# Designing a nanobody against a bacterial nucleotidyltransferase domain protein

The target is a bacterial polymerase beta nucleotidyltransferase domain-containing protein.

Target sequence: MISDTEREAIIQCARKFGASRVYLFGSCTQKERGYHDIDIAVEGIPPHRFFKFYAEVMRQLNQPVDVIDLSEQNPLAQLVKERGIVIYG

Starting nanobody, numbered sequentially along the chain: QVQLQESGGGLVQAGGSLRLSCAASGNTFGINMMGWYRQAPGKEREFVAGIYRGAPTYADSVKGRFTISRDNAKNTVYLQMNSLKPEDTAVYYCAAKKRFPGGDYWGQGTQVTVSS

Predicted structure:
């Protein structure tokens, strides 16, 4: 499970860049953390702002982060929406 | 596996221009984001410019001077750097991301040095 500090940083970035919803998914949603990336999925960030959102999240989180955009066609979208943890929106 | 090969760095006088290239090779399926970061000595790596689904994005410090473009057929991204300043001196790193988890890739970096 990600820390409260990490969660708050993601929420602040989501708000700043206009996300409508953010999910956590993958191993970072479990109680015990290994060396896995922080996996997040976002909705609502327009393409011209997405790269800056990603760069800012990567800068604020000192751990590897993986961001997927649910606004584009993505084979994981349904699974993330069904099993992911909503942390914003 | 994706390999990123940067080229076009070098020494240039202030006010001059350089064009960086970064070619992606290997298993390039799903790359949806390519761009450039830079790191000057003693500083953190910072975002410069990127392109995502055809939409370019720039750091404020380079807007109006740098232009990013992508050749999707070649999986190559270009950074046209005009009106260069000494503060643009850094190692420039190409980055690529796949739309799937676990798909972040970095080049080895190319040195850009701008003399006054």
């Amino acid at each position: 499970m990600i820390s409260d500090t990490e969660r708050e940083a993601i929420i602040q970035c989501a708000r700043k860049f206009g996300a409508s919803r953010v999910y956590l998914f993958g191993s970072c949603t479990q109680k015990e953390r290994g060396y896995h990336d922080i996996d997040i999925a976002v909705e609502g960030i327009p393409p011209h702002r997405f790269f800056k959102f990603y760069a800012e999240v990567m800068r604020q989180l000192n751990q590897p982060v993986d961001v997927i955009d649910l606004s584009e066609q993505n084979p994981l979208a349904q699974l993330v929406k069904e099993r992911g943890i909503v942390i914003y929106g | 596996q994706v390999q990123l090969q940067e080229s076009g760095g070098g020494l240039v006088q202030a006010g001059g221009s350089l064009r960086l290239s970064c070619a992606a090779s290997g298993n390039t399926f799903g790359i949806n984001m390519m761009g450039w970061y830079r790191q000057a000595p003693g500083k953190e790596r910072e975002f410069v410019a990127g392109i995502y689904r055809g939409a370019p994005t720039y750091a404020d410090s380079v807007k109006g001077r740098f232009t990013i473009s992508r050749d999707n057929a070649k999986n190559t991204v270009y950074l046209q750097m005009n009106s260069l300043k000494p503060e643009d001196t850094a190692v420039y790193y190409c980055a690529a991301k796949k739309r799937f988890p676990g798909g972040d890739y970095w080049g080895q970096g190319t040195q850009v040095t701008v003399s006054s």

The structures here are computed rather than measured, so every effect on binding is a prediction.

1. Binder Pro101, in CDR3, rests against target Phe25, Ile68 and Leu76. Is Pro101Arg predicted to strengthen or weaken binding? Neither; predicted binding stays about the same, and the starting design remains the baseline. The arginine forms a salt bridge with target Asp39 and lies against Asp66, perhaps offsetting the lost hydrophobic contacts.

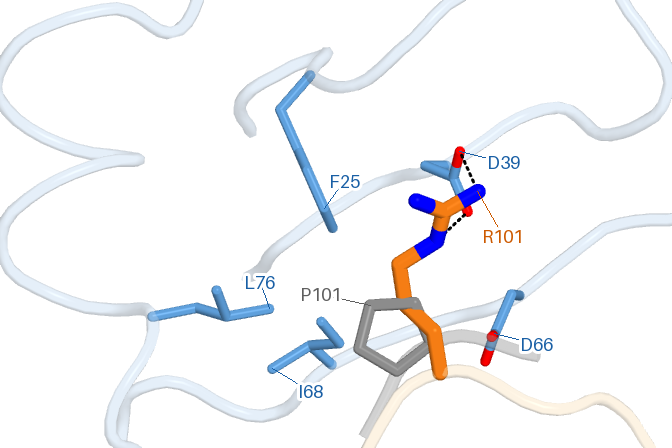
Pro101Arg with target Phe25, Asp39, Asp66, Ile68 and Leu76, showing the old side chain in gray, the new in orange and target residues in blue. Dashes in these pictures mark polar contacts in a single prediction; the text follows the consensus of the predictions, so the two can differ.

2. Binder Tyr52, in CDR2, sits against target Pro47, Phe50 and Asp69 and hydrogen-bonds to Asp69 and Glu72. True or false: Tyr52Lys would outperform the baseline. False; it is predicted to bind far more weakly, with no reliable pose. Although lysine complements the nearby acids, its flexible chain apparently cannot replace the tyrosine ring and hydroxyl.

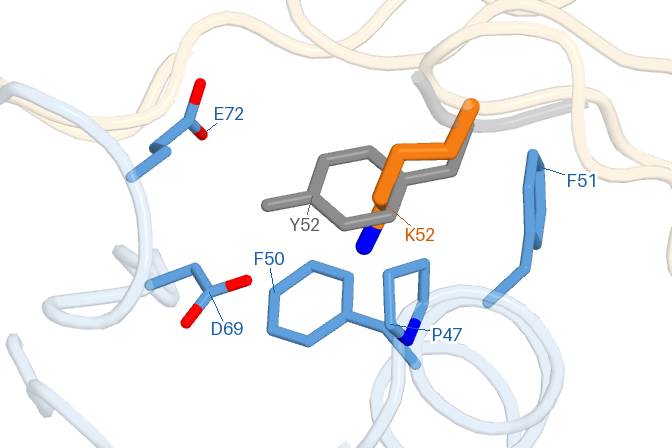
Tyr52Lys overlaid on the baseline pose, with target Pro47, Phe50, Asp69 and Glu72.

3. Tyr52Phe keeps the binder's ring but removes the hydroxyl that bonds to target Asp69 and Glu72. Would it bind any differently from the baseline? Yes, far more weakly in the prediction, again without a dependable pose. Since only the hydroxyl differs, its hydrogen bonding is probably central to this interface.

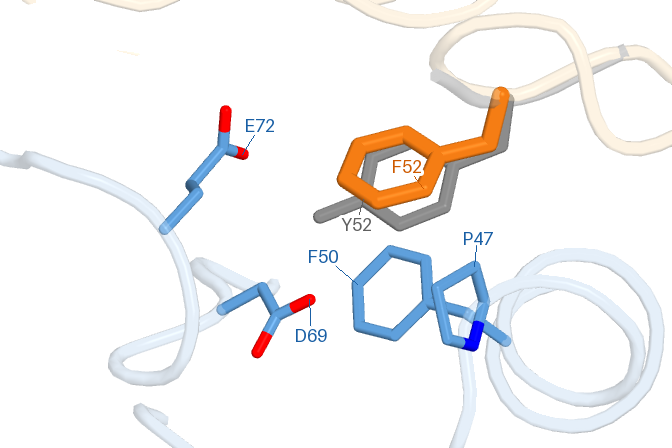
Tyr52Phe overlaid on the baseline pose, with target Pro47, Phe50, Asp69 and Glu72.

4. Binder Asp104, in CDR3, hydrogen-bonds to target Tyr54 and lies near target Asp66. How does binding shift, if at all, with Asp104Leu? Predicted binding shifts upward, and this design becomes the baseline. Leucine nestles against target Tyr54 and Met58. The binder's Gly103 backbone gains a hydrogen bond to target Asp66, while its Lys97 loses contact with target Val67. Removing repulsion between two acids and covering a hydrophobic patch may both contribute.

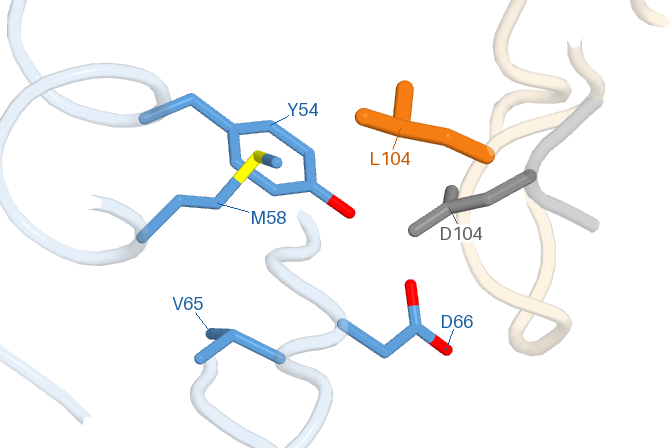
Asp104Leu with target Tyr54, Met58, Val65 and Asp66.

5. Binder Thr57, in CDR2, hydrogen-bonds to the backbone of target His48 and leans on target Lys52. Does Thr57Ala bind more tightly than the baseline? Yes, it is predicted to, and the mutation is carried forward. Alanine only grazes those two residues, so the contacts do not explain the gain.

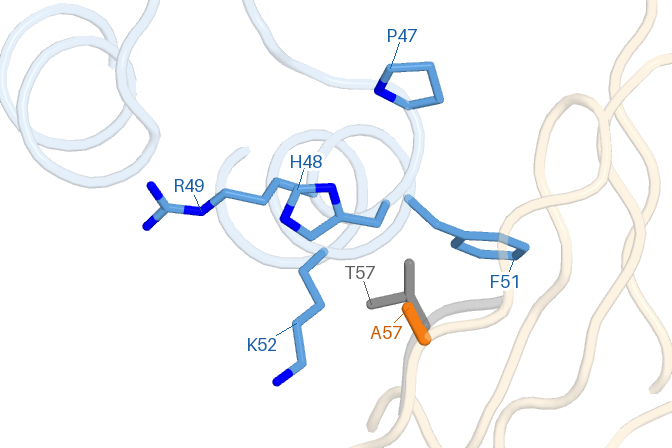
Thr57Ala with target Pro47, His48, Arg49, Phe51 and Lys52.

6. Binder Thr28, in CDR1, makes no lasting contact with the target. Is Thr28Ile predicted to strengthen or weaken binding? It is predicted to weaken it, so threonine stays. Isoleucine makes no lasting contact either, and the interface offers no explanation.

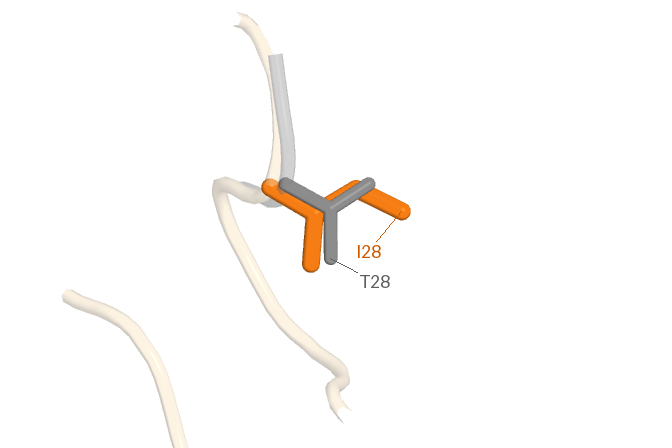
Thr28Ile, with no target residue close enough to be drawn.

7. Binder Met33, in CDR1, touches target Phe50, Phe51 and Tyr54, while binder Leu104 touches target Tyr54 and Met58. True or false: Met33Gly with Leu104Met would outperform the baseline. True; the pair is predicted to bind better and becomes the baseline. Gly33 only brushes target Phe51, but binder Met104 now lies against that ring and target Tyr54. Binder Tyr52 also reaches Phe51, while losing its hydrogen bond to target Glu72. In the binder framework, Tyr37 trades packing against target Phe51 for a hydrogen bond to its backbone, Glu44 meets target Arg59, and Phe47 leaves target Ala55. Removing Met33 may let the target helix settle differently, though this design alone cannot separate the two mutations.

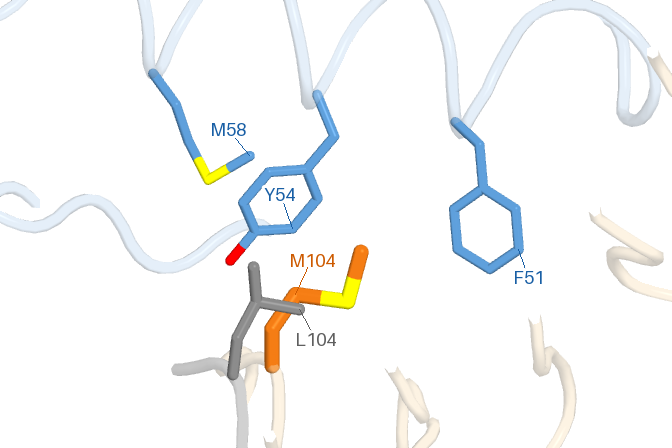
Leu104Met with target Phe51, Tyr54 and Met58.

8. Binder Tyr52 now contacts target Pro47, Phe50 and Phe51 and hydrogen-bonds to Asp69, while binder Gly103, in CDR3, skims target Tyr54 and Asp66. Would Tyr52Gln with Gly103Pro bind any differently from the baseline? Yes, predicted binding is far weaker, and no trustworthy pose emerges. Losing the tyrosine is a likely cause, given designs 2 and 3, but proline could also distort CDR3.

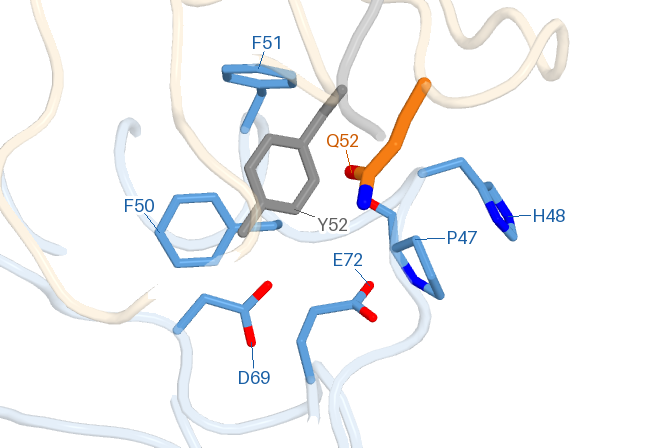
Tyr52Gln with target Pro47, His48, Phe50, Phe51, Asp69 and Glu72.

9. Binder Gly35, in CDR1, lightly touches target Phe51. Can you tell how binding shifts, if at all, with Gly35Ile? It shifts downward in the prediction. Isoleucine presses against Phe51, but binder Tyr37 loses its hydrogen bond to that residue's backbone and its contact with target Met58, and binder Glu44 parts from target Arg59. The added bulk probably holds the helix away from the framework.

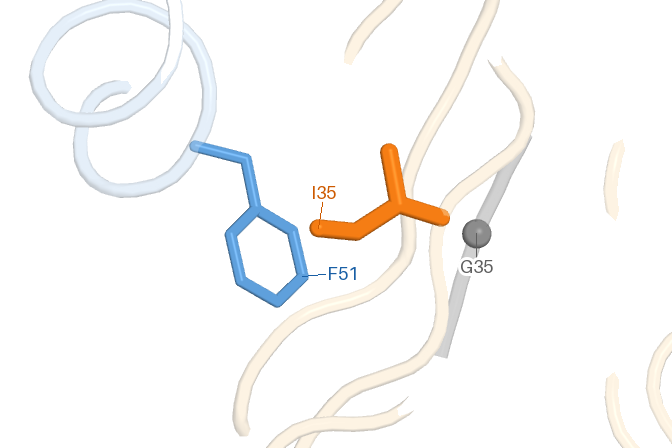
Gly35Ile with target Phe51.

10. Binder Phe100, in CDR3, lies against target Pro75 and Leu76. Does Phe100Ser bind more tightly than the baseline? No, predicted binding is essentially unchanged, and phenylalanine stays. Serine still touches Pro75, and binder Tyr52 regains its hydrogen bond to target Glu72. A large ring seems dispensable here.

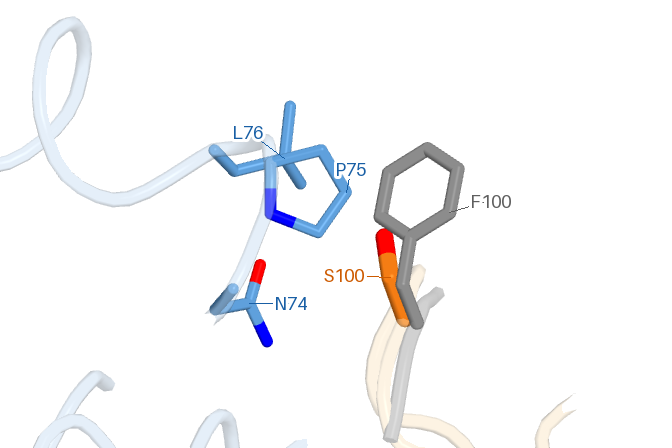
Phe100Ser with target Asn74, Pro75 and Leu76.

11. In this baseline, binder Pro101 has no persistent target contact, and binder Met104 touches target Phe51 and Tyr54. Is Pro101Gly with Met104Leu predicted to strengthen or weaken binding? Neither; predicted binding stays about the same, and the pair is not kept. Glycine grazes target Val67 and Ile68, and leucine retains the Tyr54 contact. Binder Phe100 reaches target Asn74, while binder Lys97 loses contacts with target Tyr54 and Val67. CDR3 appears able to rearrange at little net cost.

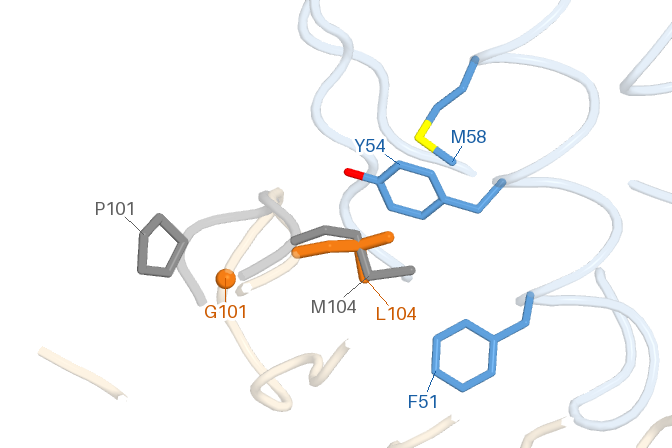
Met104Leu and Pro101Gly with target Phe51, Tyr54 and Met58.

12. Pro101Gly alone replaces that same binder proline, which has no steady partner on the target. True or false: it would outperform the baseline. False; the two are predicted to tie. Glycine again brushes target Val67 and Ile68. Binder Phe100 exchanges target Leu76 for Asn74, and the binder's Arg99 backbone loses its hydrogen bond to that asparagine. Proline's rigidity seems unnecessary here.

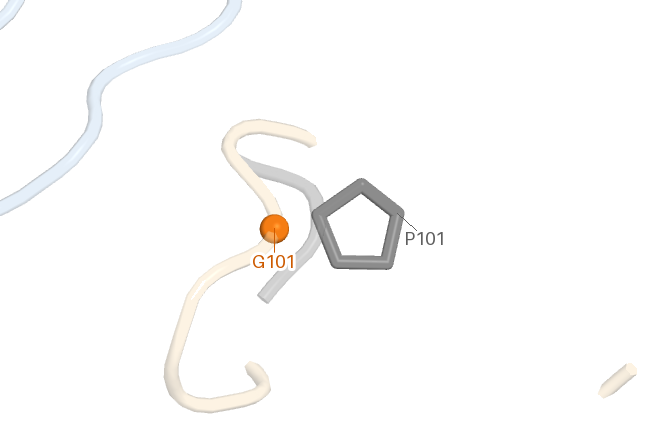
Pro101Gly, with no target residue close enough to be drawn.

13. Met104Leu alone changes the binder residue lying against target Phe51 and Tyr54. Would it bind any differently from the baseline? No, essentially no differently in the prediction, so methionine stays. Leucine covers target Tyr54 and Met58, suggesting that either hydrophobic side chain suits this patch. Because undoing Leu104Met costs essentially nothing, the gain in design 7 probably comes mainly from Met33Gly.

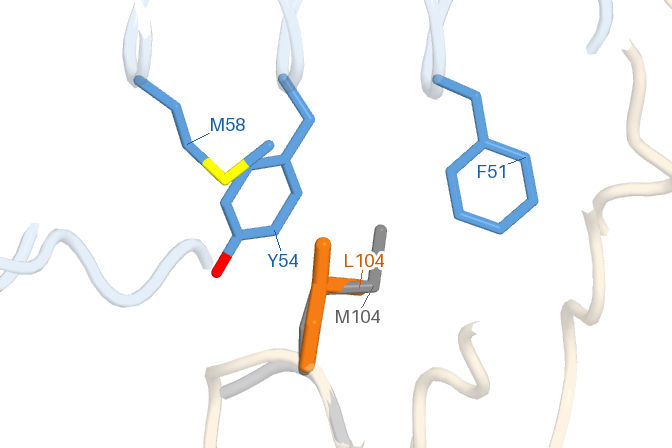
Met104Leu with target Phe51, Tyr54 and Met58.

14. Binder Ala59, in CDR2, makes glancing contact with target Lys52. How does binding shift, if at all, with Ala59Gly? Predicted binding does not shift appreciably, and the baseline stands. Glycine touches Lys52 just as lightly. Binder Lys63 no longer sits near that like charge, which suggests their repulsion matters little.

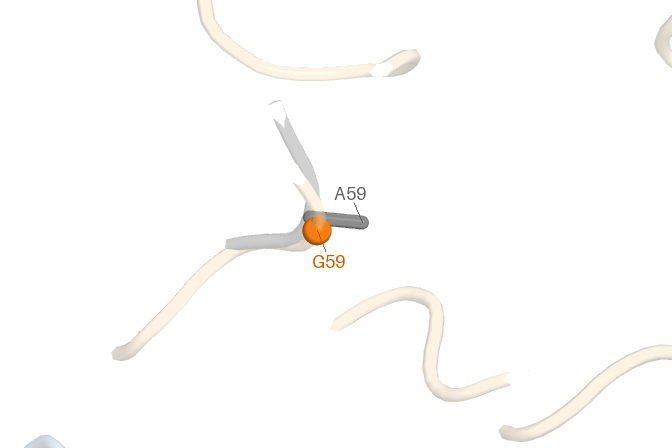
Ala59Gly, with no target residue close enough to be drawn.

15. Binder Gly103 skims target Tyr54 and Asp66. Does Gly103Leu bind more tightly than the baseline? No, computed binding is essentially unchanged, so glycine stays. Leucine rests on Asp66, while binder Lys97 stops touching target Phe51 and Tyr54. There seems to be room here, but a hydrophobic group probably gains little against an acid.

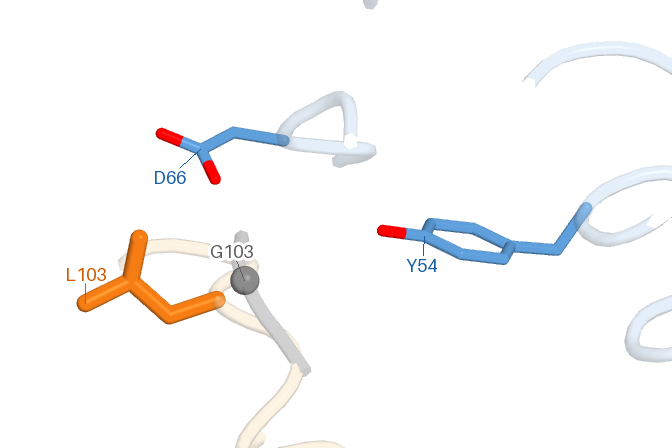
Gly103Leu with target Tyr54 and Asp66.

16. Binder Gly50, in CDR2, just reaches target Phe51. Is Gly50Arg predicted to strengthen or weaken binding? It is predicted to weaken it greatly, and the binder cannot be placed reliably. A long, charged side chain probably has no room beside this hydrophobic ring.

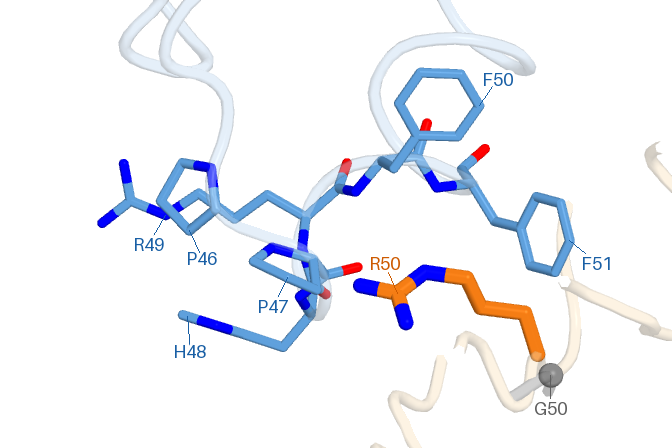
Gly50Arg overlaid on the baseline pose, with target Pro46 through Phe51.

17. Gly50Ala adds a methyl group at the same binder position beside target Phe51. True or false: it would outperform the baseline. False; it is predicted to underperform, though less severely than arginine. Alanine and binder Tyr37 both press on Phe51, and binder Arg99 gains a salt bridge with target Glu72 but loses a hydrogen bond to the backbone of target Gln73. Despite the added contacts, even a methyl group may crowd this spot.

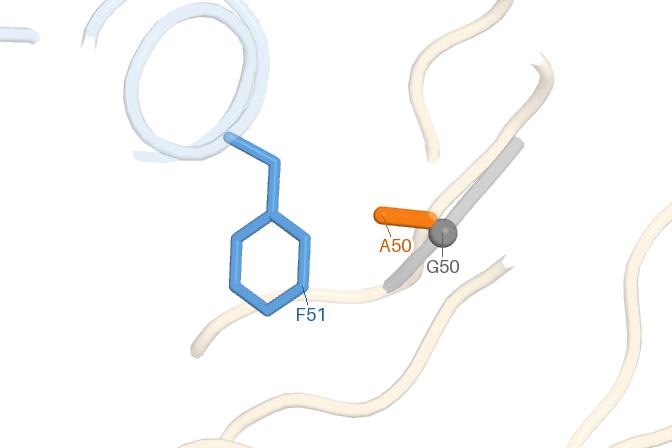
Gly50Ala with target Phe51.

The best overall is design 7, which differs from the start by Met33Gly, Thr57Ala and Asp104Met and is predicted to bind far better.

Final sequence: QVQLQESGGGLVQAGGSLRLSCAASGNTFGINGMGWYRQAPGKEREFVAGIYRGAPAYADSVKGRFTISRDNAKNTVYLQMNSLKPEDTAVYYCAAKKRFPGGMYWGQGTQVTVSS

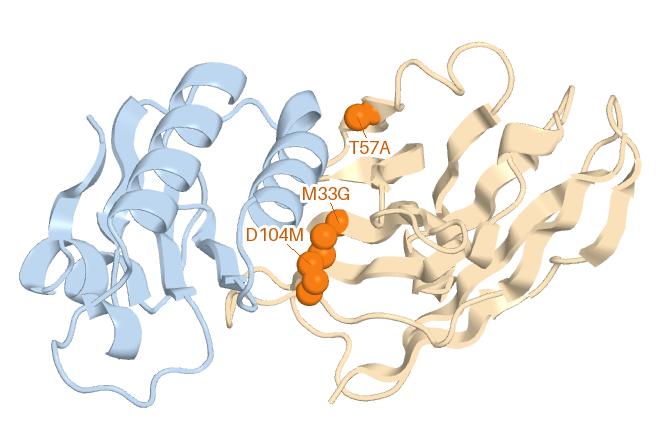
The final complex, with the target in pale blue, the binder in pale orange and side chains that differ from the start as orange spheres.

The predictions favor a binder with tyrosine at 52, its ring against target Pro47, Phe50 and Phe51 and its hydroxyl bonded to target Asp69. They favor room around target Phe51, provided by glycine at binder positions 33, 35 and 50. At binder position 104, methionine or leucine suits the patch around target Tyr54, and at 57 alanine is preferred to threonine.

Binder Tyr37, Phe47, Lys97 and Trp106 also cover the target helix from Phe50 to Met58, while binder Arg53 forms salt bridges with target Asp69 and Glu72, and binder Glu44 with target Arg59. No mutation tests these modeled contributions. Binder positions 59, 100, 101 and 103 tolerate the single substitutions tried, without predicted gain. The predictions argue against replacing binder Tyr52, adding bulk at 35 or 50, keeping aspartate at 104 and, for unclear reasons, placing isoleucine at 28.